Nanobody edits against a Burkholderiales cupin

The target was a cupin from Burkholderiales, possibly a single domain of a longer protein. Its binding site combined one face of an N-terminal helix with the edge of a neighbouring strand. Every structure and outcome here was computed by a model, and none has been tested in the lab.

Target sequence: MDIEAFKRKLIADGYLEIVEKTIEPNHVIDLHSHPYDVRALVLAGSATIACSGEAPRVYQAGDILEVEAGREHTEHYGPDGYSFLVGRRHRG

Starting nanobody (VHH): QVQLQESGGGLVQAGGSLRLSCAVSGSISNMEFMDWYRQAPGKQRELVASLSSSGSTEYADSVKGRFTITRDNAKNTVYLQMNSLKPEDTAVYYCHAISLYGGTIYRVQFYWGQGTQVTVSS

Predicted complex (target, then binder):
Amino acid sequence: MDIEAFKRKLIADGYLEIVEKTIEPNHVIDLHSHPYDVRALVLAGSATIACSGEAPRVYQAGDILEVEAGREHTEHYGPDGYSFLVGRRHRG
Amino acid sequence: QVQLQESGGGLVQAGGSLRLSCAVSGSISNMEFMDWYRQAPGKQRELVASLSSSGSTEYADSVKGRFTITRDNAKNTVYLQMNSLKPEDTAVYYCHAISLYGGTIYRVQFYWGQGTQVTVSS
């Protein structure tokens, strides 16, 4: 996994807000959306993300998650906690 | 505010060498990436070399093995050593920096130098 390459790509693609997050084990975020596109690199732990109309998918360290602005989804975080680097791209 | 100032450009014969310098008016250690771009007449600006805060480098295929990007944190300066120069290396060379600033949410900031002309004659 190359975090610097991921940051470079985020910035090149217009993801100009960068957040490093750590989530408690087994945390759940119910159905929601955000007004910005998200692209995230999983650094440690796991998460199950379910976008509306799609089957849930498990993301582990090294995986890249993308959720477009307005897309409803749920988040279920695994038993080992979770950390990830998130880029946010505002549509304006 | 942060400013970037290039120097070291000029006229050189094919096969020759030049070293470009980019002086940073702030702390270079706060930059996530330091880059060199170039723009030849009638062409789009292209990435030539990139140096990350951890010291990782990337190069355009056309310059690999000939160009080397380095930095001197104490002098707040980034260098581009250009060896085995070819006429196709003729361009304006720009220093470019990317910083992340903030607390909980880091915001990306871009900085550009004004450019320095490199002309390689055959």

Numbering runs sequentially along each chain and follows no antibody scheme. On the target, the helix presented E4, K7, R8 and I11, and the strand presented L16, E17, I18 and V19, with R88 nearby. The nanobody met the helix's charged residues with CDR1 and CDR2, while CDR3 lay along the strand and reached I11. Each variant was built on and compared with the template, meaning the best design up to that point.

1. T104->V was predicted to be neutral. This CDR3 threonine only grazed target I18 and V19, and valine did the same. The two side chains have nearly the same shape, and exchanging a hydroxyl for a methyl probably mattered little so far out on the rim. The starting design remained the template.

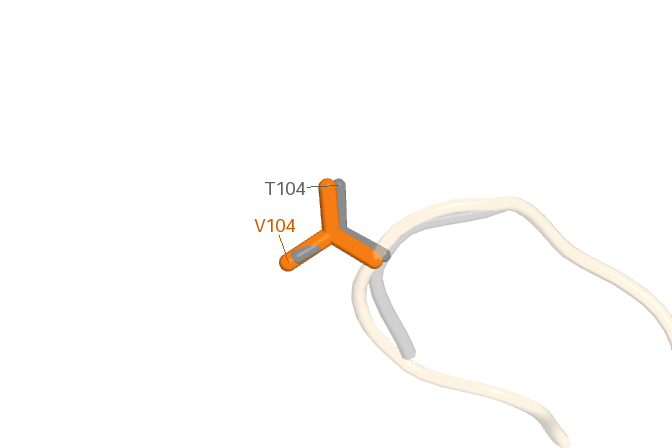
T104->V, with no target residue near enough to draw; in the close-ups the old side chain is gray, the new one orange and target residues blue. Dashes in these pictures mark polar contacts in a single prediction; some don't hold up in repeat predictions, and the text doesn't count them.

2. F33->K/I98->L was predicted to be strongly deleterious, and neither edit was kept. In the template, F33 of CDR1 rested against target K7 and R8, and I98 of CDR3 against target I11. The variant could not be placed on the target with confidence, so its contacts were unknown. Lysine would have brought a positive charge up to two basic residues, and leucine would have reshaped a hydrophobic contact, but their effects could not be separated.

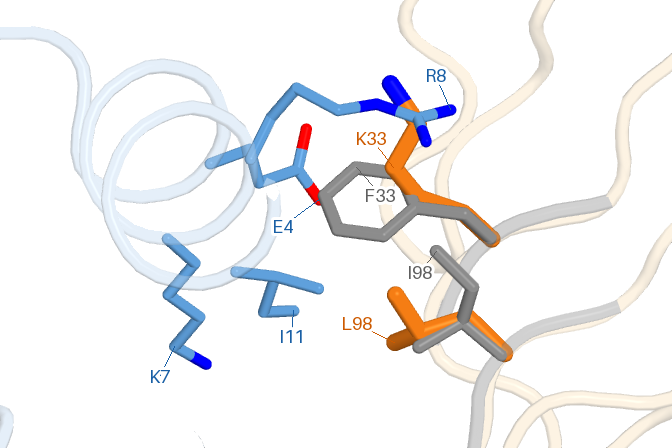
F33->K/I98->L laid onto the template's pose, with target E4, K7, R8 and I11.

3. F33->L/F110->M was also predicted to be highly deleterious, leaving no reliable model of the complex. Both edits replaced a ring with an aliphatic side chain, one facing target K7 and R8 and the other, in CDR3, facing target I11 and L16. Keeping both positions hydrophobic was not enough. A flat, rigid surface may have mattered at either or both.

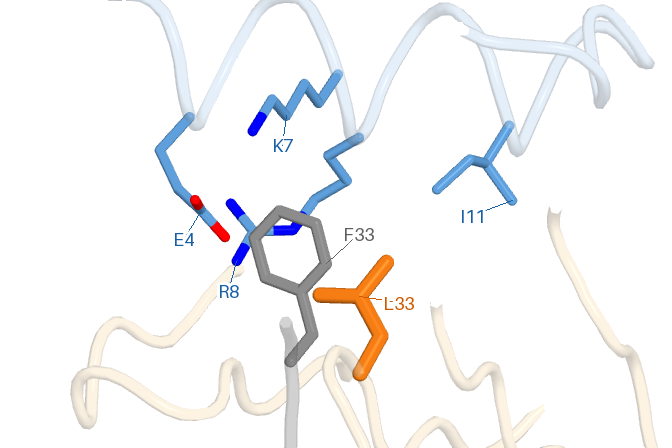
The F33->L edit, with target E4, K7, R8 and I11.

4. For F33->T/S52->G, the prediction was again strongly deleterious. The binder's S52, in CDR2, had lain against target E4 and hydrogen bonded to it, which a glycine has no side chain to do. Threonine would have covered much less of target K7 and R8 than phenylalanine. With no trustworthy pose and two edits at once, the cost of losing S52 itself stayed unknown.

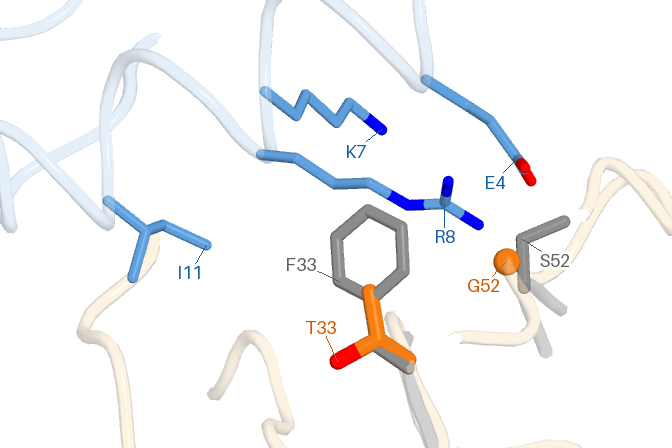
F33->T/S52->G, with target E4, K7, R8 and I11.

5. S56->H came out neutral in the prediction and was not carried forward. The CDR2 serine had hydrogen bonded to target E4, whereas histidine only brushed it. That bond seemed dispensable, perhaps because the binder's S52 and S54 also served the same glutamate.

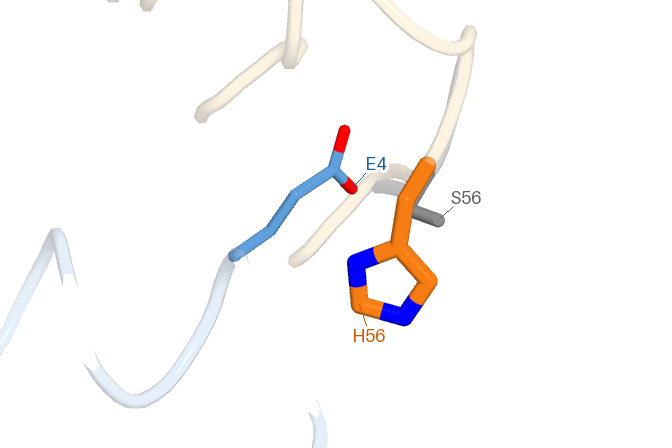
S56->H beside target E4.

6. F33->E/I105->W was predicted to be severely deleterious, and the binding mode became uncertain. The binder's I105 had sat against E17 and V19 on the target strand, where a much larger tryptophan might not have fitted. However, the ring facing target K7 and R8 was removed at the same time, so the tryptophan could not be judged separately.

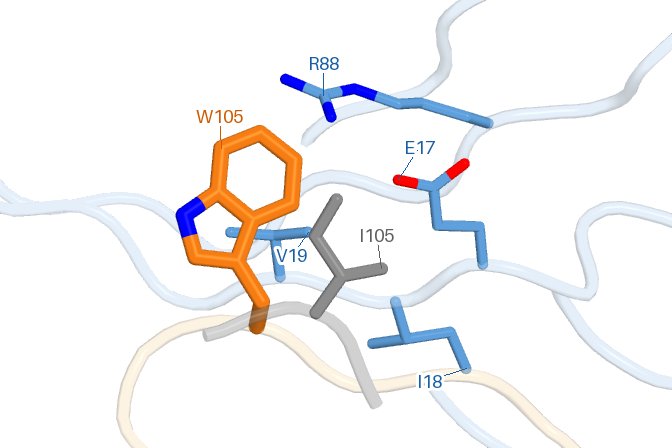
The I105->W edit, with target E17, I18, V19 and R88.

7. F110->W was predicted to be deleterious, though less drastically. Tryptophan still contacted target I11 and L16, just as phenylalanine had, so the contacts did not explain the decline. The larger ring may have matched this small hydrophobic patch less well. F110 stayed.

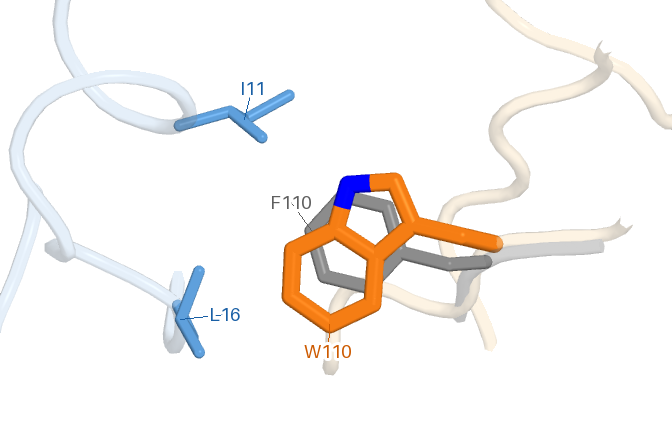
F110->W, with target I11 and L16.

8. F33->H/R107->N was predicted to be strongly deleterious, and no dependable pose emerged. The binder's R107, in CDR3, had formed a salt bridge with target E17, which uncharged asparagine could not reproduce. Histidine kept a ring facing target K7 and R8, but a smaller and more polar one. Either edit, or both, could have been responsible.

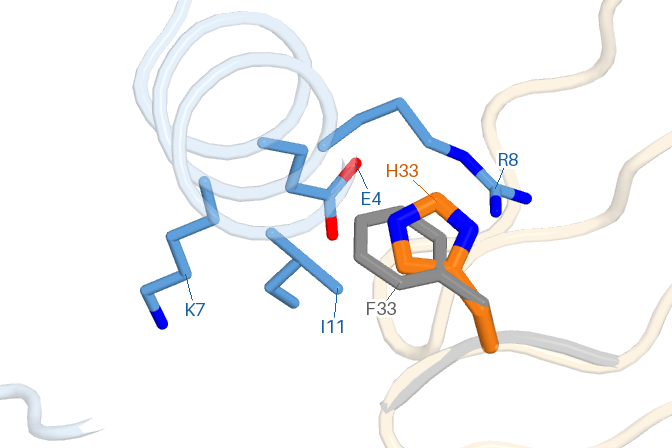
The F33->H edit, with its variant laid onto the template's pose, beside target E4, K7, R8 and I11.

9. S54->G was predicted to be neutral, so the template was unchanged. This CDR2 serine had hydrogen bonded to target E4 through both its backbone and its side chain. Glycine kept the backbone bond, which suggested that the position of the loop mattered more here than the hydroxyl.

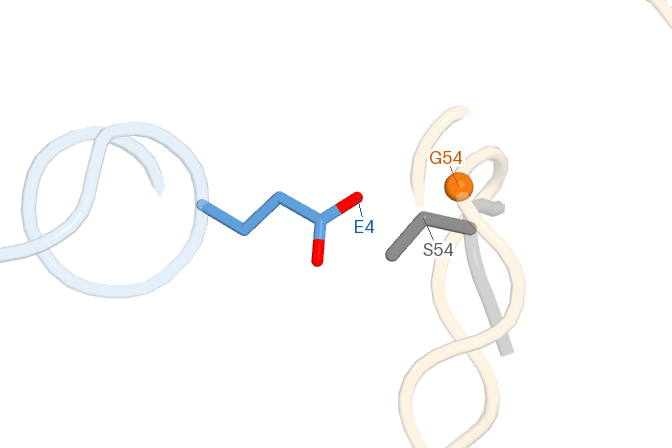
S54->G beside target E4.

10. D35->F alone was predicted to be highly deleterious, and the model no longer settled on a convincing complex. The binder's aspartate, at the end of CDR1, had formed a salt bridge with target R8. Phenylalanine removed that counter-charge and added considerable bulk. The likely lesson was that this spot needed a compact partner for the arginine, although charge and size were not tested separately.

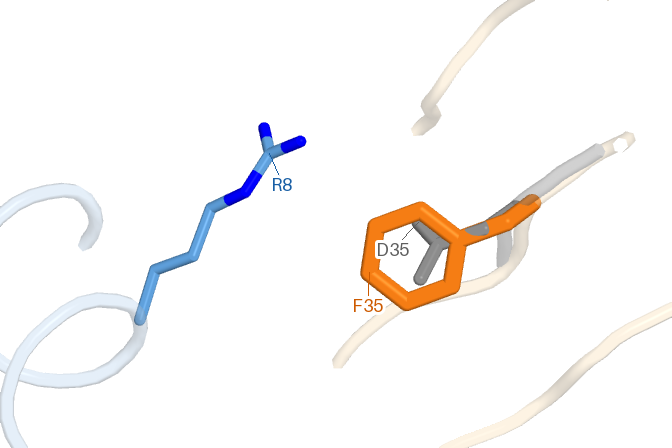
D35->F beside target R8.

11. The prediction for I98->E was strongly deleterious, with no credible pose. The binder's isoleucine had made a nonpolar contact with target I11. A carboxylate in its place would probably have lost water without gaining a suitable partner, and target R8 nearby evidently did not make up for that.

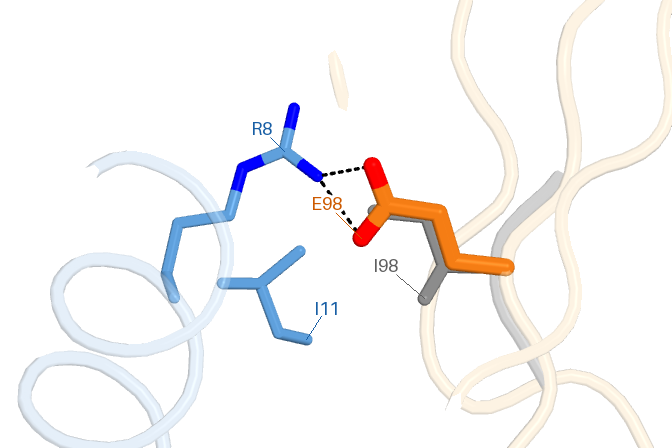
I98->E, with target R8 and I11.

12. F33->E, this time on its own, was predicted to be severely deleterious and again left the pose unresolved. On charge alone, glutamate looked a reasonable match for target K7 and R8. But lysine and arginine have long hydrocarbon stems, and the binder's ring may have served mainly to cover them. This edit was enough to account for variant 6. It also fitted the poor showing of every other variant that lacked F33, without establishing the cause in those.

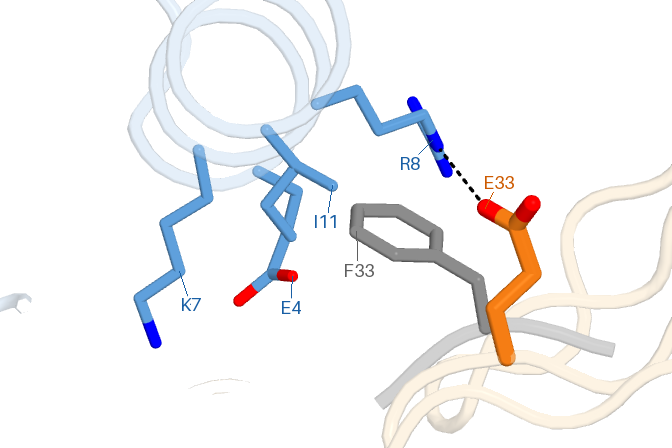
F33->E, with target E4, K7, R8 and I11.

13. F110->Y was predicted to be deleterious and was dropped. Tyrosine kept the contact with target I11 but lost the one with L16, and the binder's V108 also came away from target I18. The added hydroxyl may have nudged CDR3 out of place. Together with the tryptophan result, this suggested a position poorly suited to anything larger or more polar than phenylalanine.

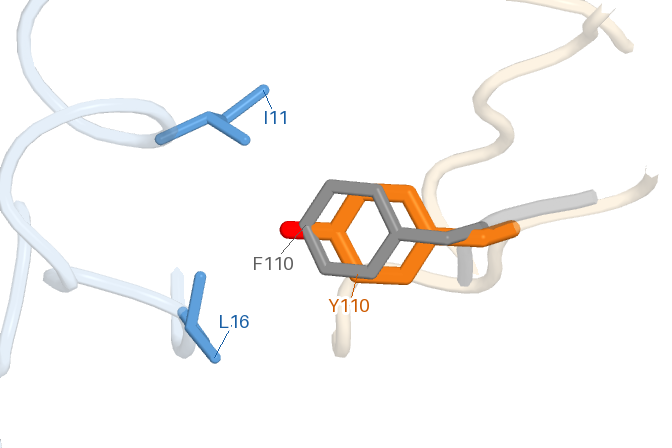
F110->Y, with target I11 and L16.

14. Y106->L/V108->P was predicted to be beneficial and became the new template. Both edits lay in the stretch of CDR3 running along the target strand. Leucine, like tyrosine, rested against target I18 and kept the backbone hydrogen bond to it. Proline retained valine's contacts with target I11 and L16, but lost the contact with I18 and the backbone bond to L16, consistent with its lack of an amide hydrogen.

The rest of the interface shifted too. The binder's Y37 replaced S50 as a hydrogen bond partner of target R8, and S53 gained a hydrogen bond to target E4. Less favourably, the binder's F110 left target L16, and its E32 came near the like charge of target E4. Proline may have stiffened the loop in a useful shape, but neither edit was tried alone, so the gain belonged to the pair.

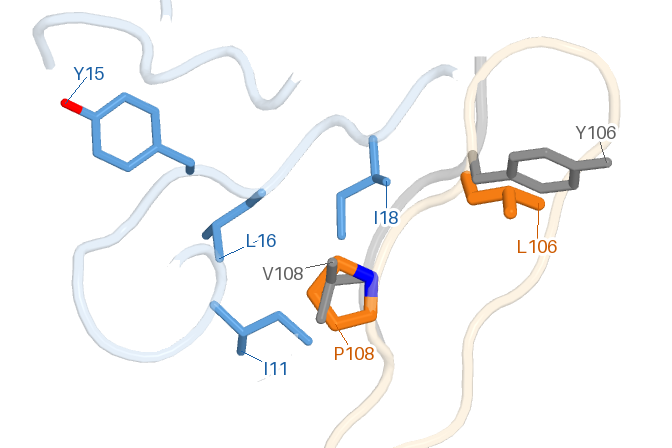
Y106->L/V108->P, with target I11, Y15, L16 and I18.

15. L100->G was predicted to be strongly deleterious relative to the new template, and the complex could not be modelled with confidence. This CDR3 leucine had only lightly touched target K7, I11 and I18, so its contacts hardly explained the size of the effect. It may have supported the loop or sheltered the junction of helix and strand, and glycine would also have loosened the backbone. L100 was retained.

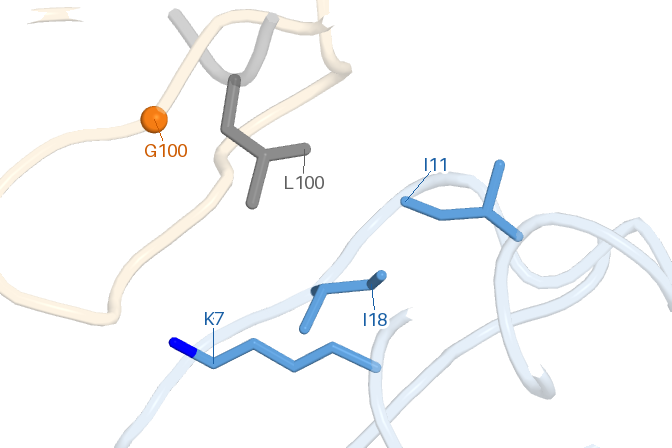
L100->G, with target K7, I11 and I18.

16. P108->I was predicted to be highly deleterious, with no reliable placement on the target. The binder's proline had sat against target I11 and L16, which isoleucine should have suited chemically. Since valine had been accommodated here in the starting design, proline was not an absolute requirement. Isoleucine may have been too large, or the loop may have depended on proline once L106 was present. P108 stayed.

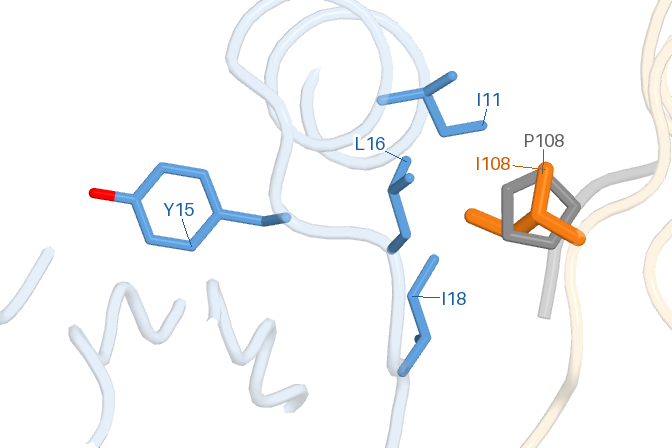
P108->I, with target I11, Y15, L16 and I18.

17. S53->K was predicted to be beneficial and was carried forward. The CDR2 serine's hydrogen bond to target E4 disappeared, and lysine only skimmed that residue, forming no salt bridge. Meanwhile, the binder's L100 settled against target K7. The gain may have come from that closer fit, or from a positive charge easing the repulsion between binder E32 and target E4, but the contacts did not settle which.

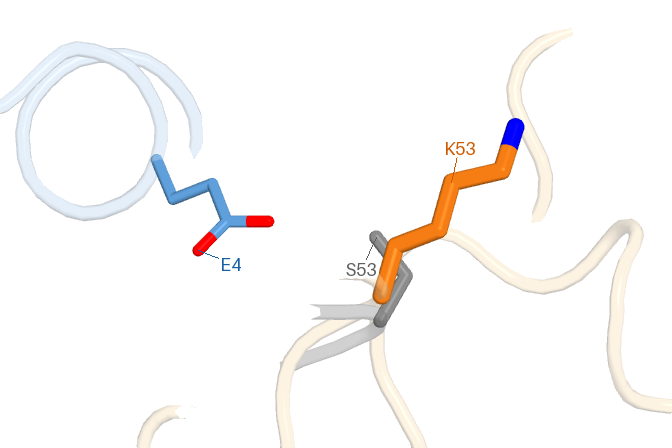
S53->K beside target E4.

The best design overall was variant 17, carrying S53->K/Y106->L/V108->P. It was predicted to be a large improvement on the start, although its modelled interface was only moderately confident.

Final nanobody: QVQLQESGGGLVQAGGSLRLSCAVSGSISNMEFMDWYRQAPGKQRELVASLSKSGSTEYADSVKGRFTITRDNAKNTVYLQMNSLKPEDTAVYYCHAISLYGGTILRPQFYWGQGTQVTVSS

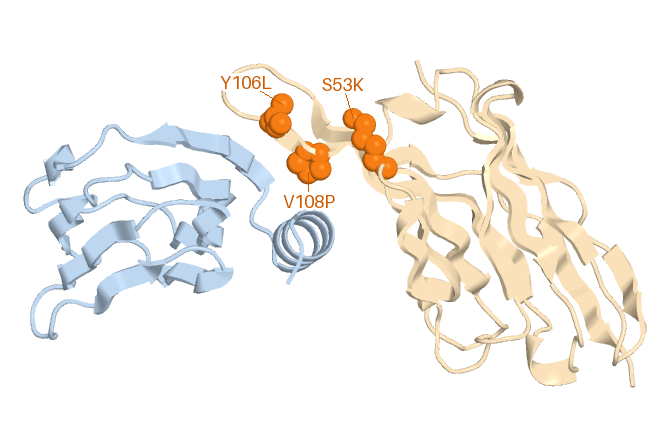
The final complex, with the target pale blue, the binder pale orange and side chains that differ from the start as orange spheres.

Against the target's helix, the predictions favoured an aromatic ring at binder position 33 and an aspartate at 35 to pair with target R8. They also favoured nonpolar side chains at binder positions 98 and 100, near target I11. CDR2 was more forgiving: the serine side chain at 54 or 56 could be lost individually, and lysine was preferred to serine at 53. Binder S52 kept its bond to target E4 and E32 its salt bridge to target K7, but neither was tested alone.

Along the target's strand, the predictions favoured L106 together with P108, keeping the backbone bond to target I18 and covering target I11 and L16, with phenylalanine at binder position 110. Binder I105 against target V19 and R107 paired with target E17 also persisted, though their individual worth was unknown. The edits to avoid, by these predictions, were glutamate at 33 or 98, a bulky ring at 35, glycine at 100, isoleucine at 108 in the L106 background, and tyrosine or tryptophan at 110.